Building on a modelled antibody Fv against a Kurthia polysaccharide biosynthesis protein

The starting design was an antibody Fv, one heavy and one light variable domain, modelled against a polysaccharide biosynthesis protein from Kurthia; the sequence used may be only one domain of it. Residues are numbered sequentially along each chain, not by an antibody scheme.

Target: MPVKLVNTIRTKKGFGEAVAQRFATPKSVASAQGFIRMEVLINEKNHDYDEVKICTNWDTKSDFNAWFTSEEAVNTHKRVAKEEDSPMLGNDVSIYEVKYEHYPAVPAK
Starting design, heavy then light: VH: EVQLQESGTELVKPGASVKISCKASGYSRTFVLMHWVKQRPEQGLEWIGYIILLLELPKYNEKFKVKATLTADQSSSTAYMQLNSLTSEDSAVYFCKRWSFFDIRGNYWGQGTTLTVSS VL: DIELTQSPSSLSASLGGKVTITCKASQDIKENLGWYQHKPGKGPRLLIHYASYKEPGIPSRFRGSGSGRDYSFSISNLEGGDIATYYCLQDYFTLTFGGGTKLEIK

In the starting model, the heavy chain covered a largely greasy patch. Phe31 lay on the target's Phe64, Phe68 and Val93, Leu54 on Val93 and Ile95, and Leu55 and Leu57 beside Lys61 and Asn65. Arg29 formed a salt bridge with the target's Asp92, while the third heavy loop, from Trp99 to Ile104, ran along the helix carrying His77, Lys78 and Ala81. The light chain took the more charged side, around Glu71, Asn75, Lys78 and Lys82. The structures are computed too, and every effect on binding described here rests on a computed interface score, not on an experiment. Each round altered the best design so far, called the parent sequence, and a variant replaced it only if predicted to be better.

The opening round put asparagine in place of heavy Asp103, in the third heavy loop, and leucine in place of light Phe93, in the third light loop. Asp103 had no steady target contact; Phe93 lay against Val74. Comment attached to the pair: predicted to help binding. It became the parent sequence. Leu93 now sat on the target's Thr69, Asn103 only grazed Ala81, light Tyr50 gained a hydrogen bond to Lys82, and light Tyr92 reached Val74. Perhaps the smaller leucine left its neighbors more room, though the two substitutions were not separated.

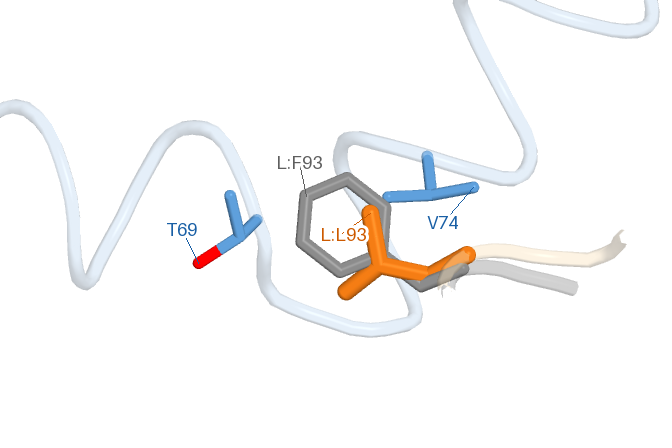
Light Phe93 (gray) and its leucine replacement (orange) near the target's Thr69 and Val74 (blue). Dashes in these pictures mark polar contacts in a single prediction; the text follows the consensus of the predictions, so the two can differ.

The next round combined glutamine in place of heavy Thr30, methionine in place of heavy Phe101, aspartate in place of light Asn32 and phenylalanine in place of light Tyr92. Thr30 grazed Asn91 and Phe101 packed on Phe68. Asn32 hydrogen-bonded to Lys78, and Tyr92 bonded to Asn75 and the backbone of Glu71. Applied to this binder, the set was predicted to yield a looser binder, so the parent sequence stayed. Met101 touched more of the target, adding Val74 and His77, but Phe92 kept only Val74 and Lys78. Without a hydroxyl, phenylalanine could not replace tyrosine's side-chain hydrogen bonds, a likely part of the loss.

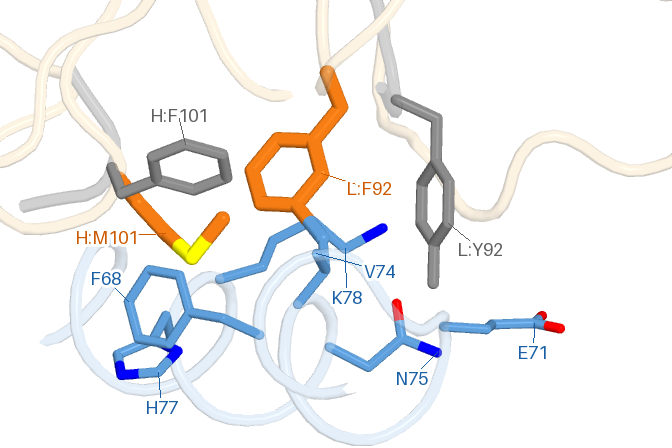
Light Tyr92 to phenylalanine and heavy Phe101 to methionine, with the target's Phe68, Glu71, Val74, Asn75, His77 and Lys78.

Then came aspartate in place of heavy Leu57, which packed on Lys61 and Asn65, with proline in place of heavy Ile104, which packed on Ala81 and Lys82. Against the target, this variant was predicted to perform far worse than the parent sequence, which was kept. The model could not place the complex reliably, so no new contacts can be read. Both substitutions removed a flexible greasy side chain, which may have weakened the packing.

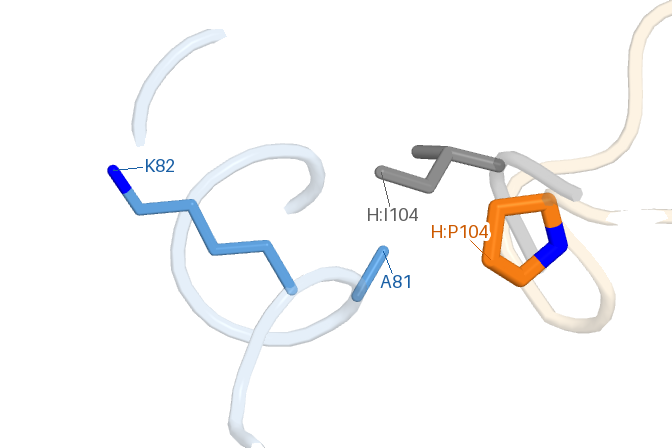
Heavy Ile104 to proline, the variant laid onto the earlier design's pose, with the target's Ala81 and Lys82.

Another round placed arginine in place of heavy Leu55 and isoleucine in place of heavy Glu56, both in the second heavy loop. Leu55 packed on Phe64 and Asn65, and its backbone hydrogen-bonded to Lys61; Glu56 had no steady contact. Comment attached to the pair: predicted to hurt binding badly. The parent sequence was unchanged. Again the binding pose was too uncertain to interpret. A long, positively charged side chain is probably a poor substitute for leucine beside Phe64 and Lys61.

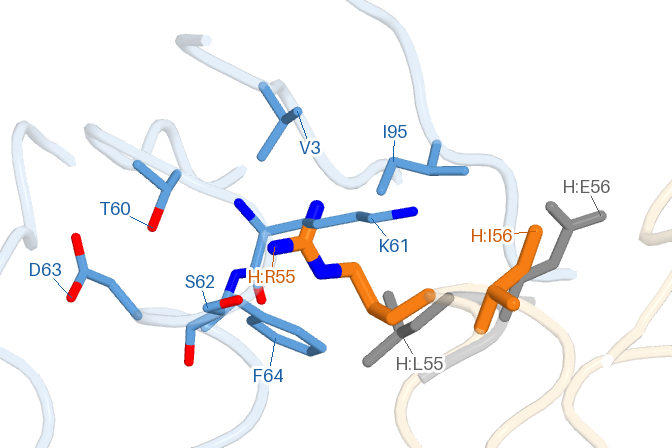
Heavy Leu55 to arginine and Glu56 to isoleucine, laid onto the earlier design's pose, with the target's Val3, Thr60, Lys61, Ser62, Asp63, Phe64 and Ile95.

Two greasy residues of the same loop were made polar next: asparagine in place of heavy Ile52, which grazed Asn65 and Thr69, and threonine in place of heavy Leu54, which packed on Val93 and Ile95. Applied to this binder, they were predicted to yield one about equivalent to the parent sequence, which was retained. Thr54 made only slight contact with Val93 and Ile95, and Asn52 with Asn65, while heavy Thr30 settled against Asn91. That gain may have offset the lost packing, but the contacts do not settle it.

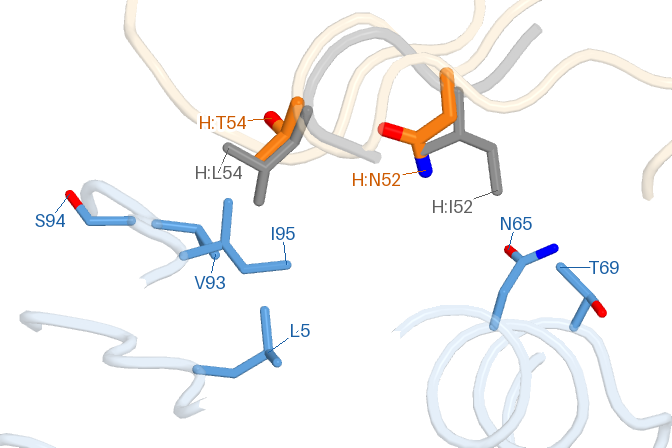
Heavy Leu54 to threonine and Ile52 to asparagine, with the target's Leu5, Asn65, Thr69, Val93, Ser94 and Ile95.

The following round used serine in place of heavy Trp99, which packed on Lys78, methionine in place of heavy Phe101, which packed on Phe68, and asparagine in place of light Tyr92, with its hydrogen bonds to Asn75 and Glu71. Against the target, the triple variant was predicted to perform on par with the parent sequence, which remained. Ser99 touched nothing steadily, Met101 kept Phe68, and Asn92 only skimmed Val74, Asn75 and Lys78. Heavy Leu55 moved from Asn65 to Phe68. The contacts do not explain why so much lost packing cost so little.

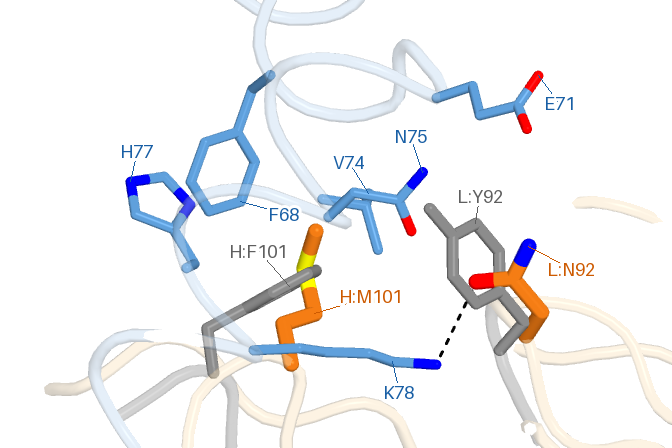
Light Tyr92 to asparagine and heavy Phe101 to methionine, with the target's Phe68, Glu71, Val74, Asn75, His77 and Lys78.

Heavy Leu55 was altered again, with isoleucine in its place, alongside tyrosine in place of light Asp91, whose backbone hydrogen-bonded to Lys78. Comment attached to the pair: predicted to hurt binding severely. It was dropped. No trustworthy pose emerged, so neither new side chain can be followed. Tyrosine is bulkier than aspartate and lacks its negative charge, a plausible handicap beside Lys78, but the isoleucine may share the blame.

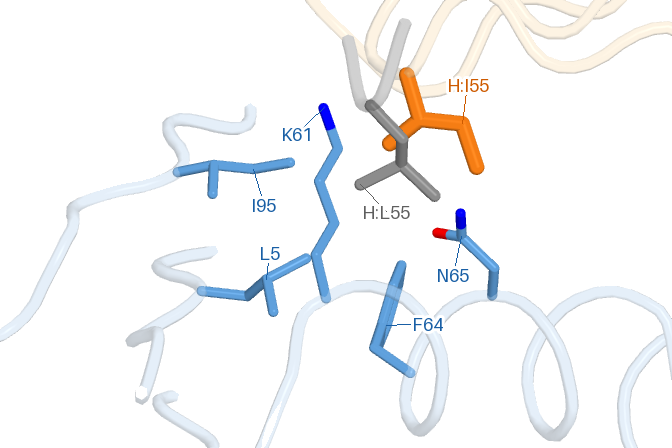
Heavy Leu55 to isoleucine, with the target's Leu5, Lys61, Phe64, Asn65 and Ile95.

A further round set isoleucine in place of heavy Leu57, valine in place of light Tyr92 and lysine in place of light Leu93. Leu57 rested on Lys61 and Asn65, Tyr92 on the stretch from Glu71 to Lys78, and Leu93 on Thr69. Applied to this binder, the set was predicted to yield a far looser one, and the parent sequence stood. The antibody shifted on the target. Ile57 kept Asn65 but not Lys61, Val92 made only light contact, and Lys93 reached Glu71 while light Lys30 lost its salt bridge there. The new lysine may simply have competed with Lys30 for the same acid.

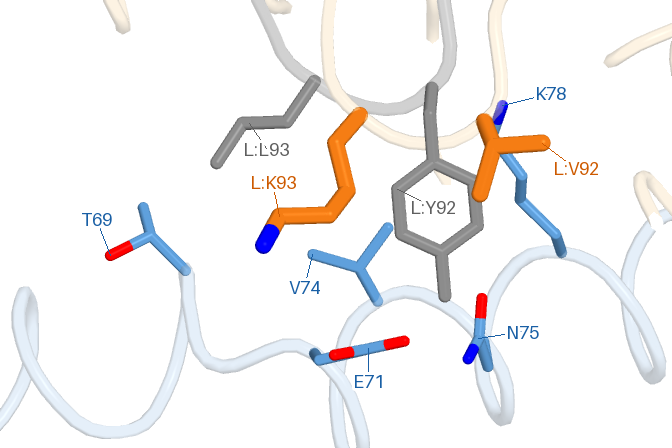
Light Tyr92 to valine and Leu93 to lysine, with the target's Thr69, Glu71, Val74, Asn75 and Lys78.

Methionine in place of heavy Phe101, aspartate in place of light Asn32 and phenylalanine in place of light Tyr92 returned, joined by glutamate in place of light Asp91. In the parent sequence these residues met Phe68, Lys78, the Glu71 to Lys78 stretch and, through Asp91's backbone, Lys78 again. Against the target, the variant was predicted to perform worse than the parent sequence, which was kept. Asp32 gained a salt bridge with Lys78 and Glu91 kept the backbone bond, but Phe92 had packing alone. The missing tyrosine hydroxyl is again a reasonable suspect.

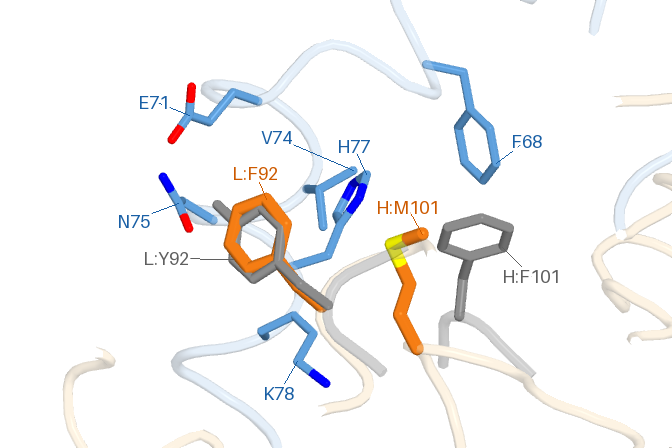
Light Tyr92 to phenylalanine and heavy Phe101 to methionine, with the target's Phe68, Glu71, Val74, Asn75, His77 and Lys78.

Three greasy heavy-chain contacts were then replaced: aspartate for Leu54 on Val93 and Ile95, glycine for Phe102 on Asn91, and aspartate for Ile104 on Ala81 and Lys82. Comment attached to the trio: predicted to hurt binding. The parent sequence carried on. Asp54 and Gly102 made only faint contacts and Asp104 no steady one, while heavy Arg29 lost its bond to Ser94. Small or charged side chains probably could not recover the greasy packing.

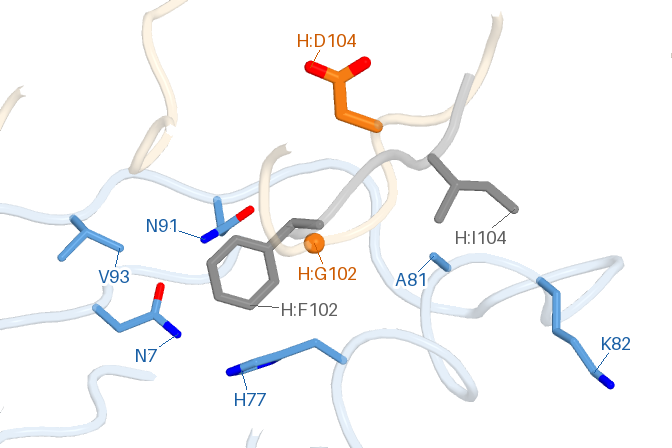
Heavy Phe102 to glycine and Ile104 to aspartate, with the target's Asn7, His77, Ala81, Lys82, Asn91 and Val93.

A milder pair followed: leucine in place of heavy Phe31, which packed on Phe64, Phe68 and Val93, and tyrosine in place of heavy Phe101, which packed on Phe68. Applied to this binder, the pair was predicted to yield one roughly equivalent to the parent sequence, which was not replaced. Leu31 held all three contacts. Tyr101 added Val74, His77 and a side-chain hydrogen bond to Phe68's backbone, but heavy Arg29 lost Ser94 and light Lys30 lost Glu71. Both new residues are still largely greasy, which may be why little changed.

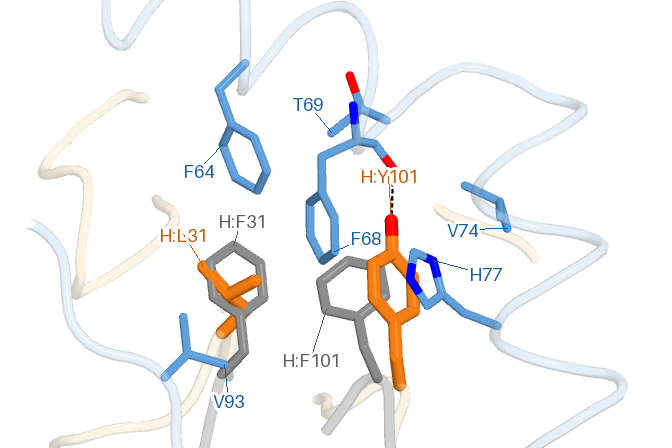
Heavy Phe101 to tyrosine and Phe31 to leucine, with the target's Phe64, Phe68, Thr69, Val74, His77 and Val93.

Next, asparagine replaced heavy Arg29, which contacted Asp92 and Ser94; phenylalanine replaced Tyr50, which grazed Thr69; isoleucine replaced Leu54 on Val93 and Ile95; and arginine replaced Phe102 on Asn91. Against the target, this heavy-chain variant was predicted to perform worse than the parent sequence, which stayed in place. The pose moved. Asn29 turned to Asn91, Ile54 kept its greasy contacts, and Arg102 ended near the target's Arg79. Two positive charges there would tend to repel, one possible cost among four substitutions.

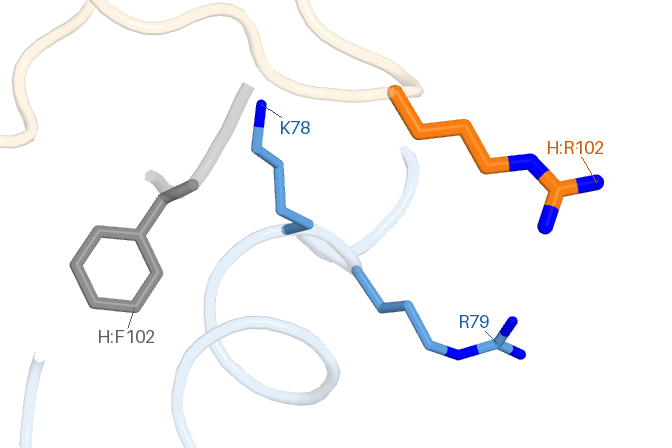
Heavy Phe102 to arginine, the old binder laid onto the new pose, with the target's Lys78 and Arg79.

Arginine was then tried twice over, in place of heavy Leu57, on Lys61 and Asn65, and in place of heavy Asn103, which grazed Ala81. Comment attached to the pair: predicted to hurt binding greatly. The parent sequence was left as it was. The antibody shifted, Arg57 barely met Ser62 and Asn65, and Leu55's backbone bond to Lys61 disappeared, although Arg103 packed on Ala81. Arginine at 57 probably sat poorly near the like-charged Lys61.

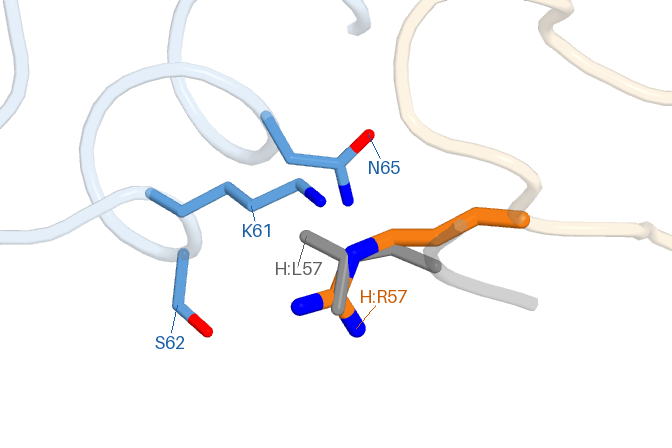
Heavy Leu57 to arginine, with the target's Lys61, Ser62 and Asn65.

Tryptophan in place of heavy Leu54, on Val93 and Ile95, was paired with glutamate in place of light Tyr50, which packed on and hydrogen-bonded to Lys82. Applied to this binder, the pair was predicted to yield a much looser one and was set aside. Trp54 gained Leu5 and Phe64, and Glu50 formed a salt bridge with Lys82, yet the pose shifted and light Asn32 lost Lys78. Tryptophan's bulk may have forced the shift, so added local contacts did not mean a better predicted interface.

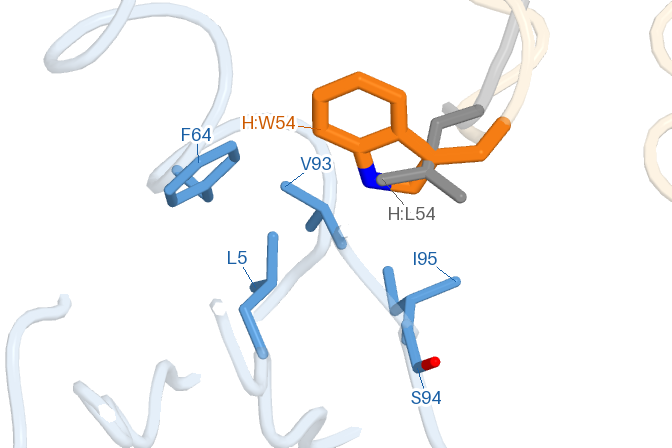
Heavy Leu54 to tryptophan, with the target's Leu5, Phe64, Val93, Ser94 and Ile95.

The next set had aspartate in place of heavy Arg29, at Asp92 and Ser94, methionine in place of Phe101 on Phe68, serine in place of Phe102 on Asn91, and phenylalanine in place of light Tyr92, at Glu71 through Lys78. Against the target, the variant was predicted to perform worse than the parent sequence, which held. Asp29 and Ser102 had no steady contact, and Phe92 kept the packing but not the hydrogen bonds. Aspartate at 29 would tend to be repelled by the target's Asp92.

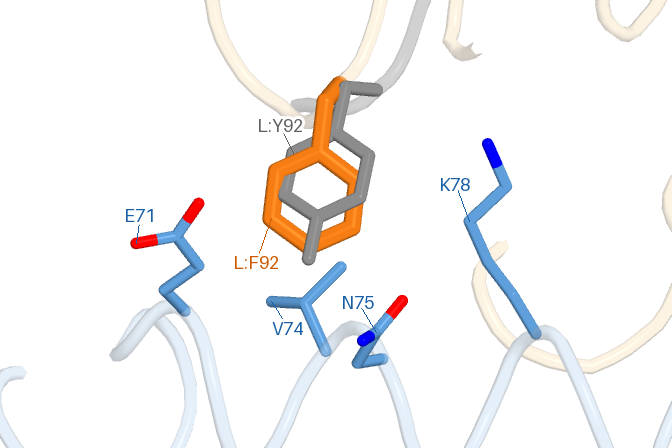
Light Tyr92 to phenylalanine, with the target's Glu71, Val74, Asn75 and Lys78.

Four contact residues changed together after that: valine for heavy Phe31 on Phe64, Phe68 and Val93; arginine for Leu55 on Phe64 and Asn65; asparagine for Phe102 on Asn91; and tryptophan for light Tyr50 on Lys82. Comment attached to the set: predicted to hurt binding badly. The parent sequence survived. The modelled complex was too unsure to show where the new residues went. Losing greasy bulk at three heavy positions is a likely cause, but no single one can be blamed.

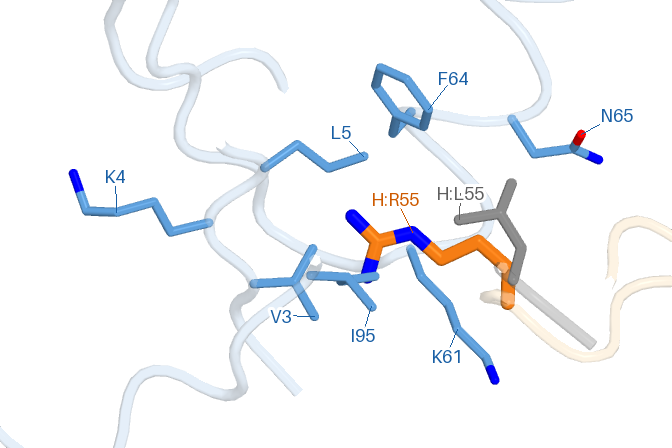
Heavy Leu55 to arginine, laid onto the earlier design's pose, with the target's Val3, Lys4, Leu5, Lys61, Phe64, Asn65 and Ile95.

A round centered on the light chain put arginine in place of Tyr92, which bonded to Glu71 and Asn75, and histidine in place of Tyr53, with glutamine in place of heavy Gly106; the latter two had no steady target contact. Applied to this binder, the trio was predicted to yield a tighter one, and it became the parent sequence. Arg92 formed a salt bridge with Glu71 and kept a hydrogen bond to Asn75, while light Lys30 let go of Glu71. Opposite charges make Arg92 the likeliest contributor, since the other two still touched nothing steadily.

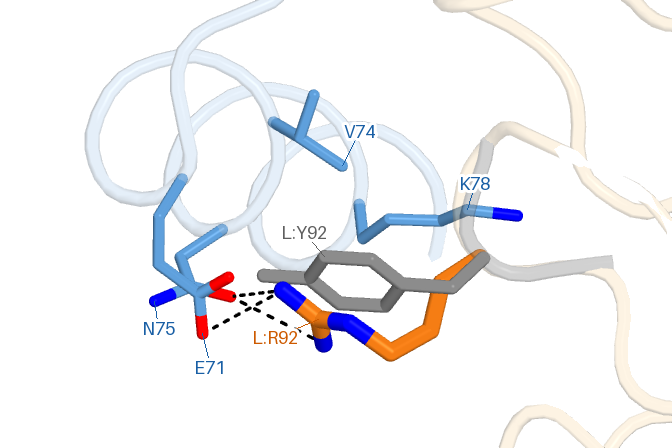
Light Tyr92 to arginine, with the target's Glu71, Val74, Asn75 and Lys78.

On that new parent sequence, glutamine went in place of heavy Thr30, which grazed Asn91 and Asp92, serine in place of heavy Trp99 on Lys78, aspartate in place of light Glu31, which grazed Lys82, and aspartate in place of light Asn32, bonded to Lys78. Against the target, the variant was predicted to perform better than the parent sequence and replaced it. Asp32 formed salt bridges with both Lys78 and Lys82, and heavy Ile52 and Leu55 packed on Phe68. Ser99 and Asp31 had no steady contact. A negative charge between two lysines is a sensible reason, though not an isolated one.

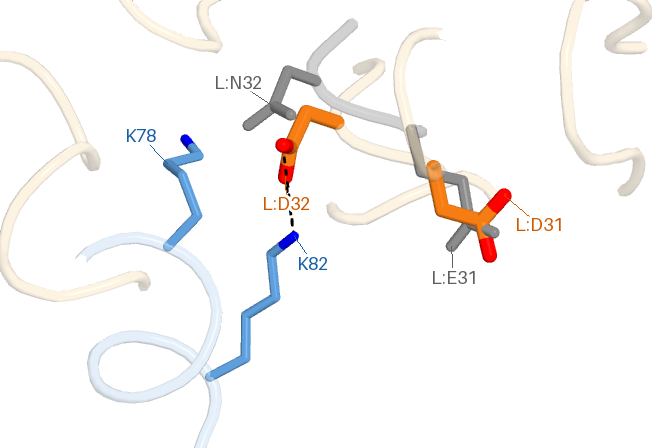
Light Asn32 to aspartate and Glu31 to aspartate, with the target's Lys78 and Lys82.

That variant was the best of the run, and it was predicted to bind far better than the starting design.

Final design, heavy then light: VH: EVQLQESGTELVKPGASVKISCKASGYSRQFVLMHWVKQRPEQGLEWIGYIILLLELPKYNEKFKVKATLTADQSSSTAYMQLNSLTSEDSAVYFCKRSSFFNIRQNYWGQGTTLTVSS VL: DIELTQSPSSLSASLGGKVTITCKASQDIKDDLGWYQHKPGKGPRLLIHYASHKEPGIPSRFRGSGSGRDYSFSISNLEGGDIATYYCLQDRLTLTFGGGTKLEIK

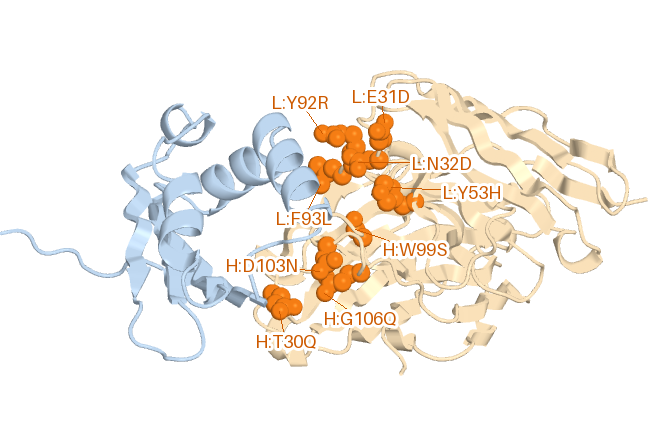
The whole final complex, target pale blue and binder pale orange, with the side chains that differ from the start as orange spheres.

The predictions favor a binder that keeps a greasy heavy-chain surface over the target's Phe64, Phe68 and Val93 and a charge-matched light chain over its lysines. Leucine looks best at heavy 55 and 57: every set that changed either one was predicted far worse, even with isoleucine, though always alongside other substitutions. Heavy 54 is less strict, since threonine was tolerated once, but aspartate, isoleucine and tryptophan all came in losing sets. Heavy 31 accepted leucine, and 101 accepted tyrosine and, in one set, methionine. Phenylalanine at 102 and isoleucine at 104 are best kept, as every set replacing them lost. So did both sets that removed Arg29, the partner of Asp92.

On the light chain, aspartate at 32 suits Lys78 and Lys82, though it won only alongside Arg92 and lost twice with Phe92. Position 92 favors arginine, near Glu71 and Asn75; asparagine was tolerated, while phenylalanine and valine appeared only in losing sets. Asp91 and Tyr50 are safest unchanged, and leucine served at 93 where lysine did not. Heavy Trp99 seems dispensable. The things to avoid are charge or extra bulk in the greasy patch, and like charges facing each other. Because substitutions always came in groups, these are leanings rather than rules.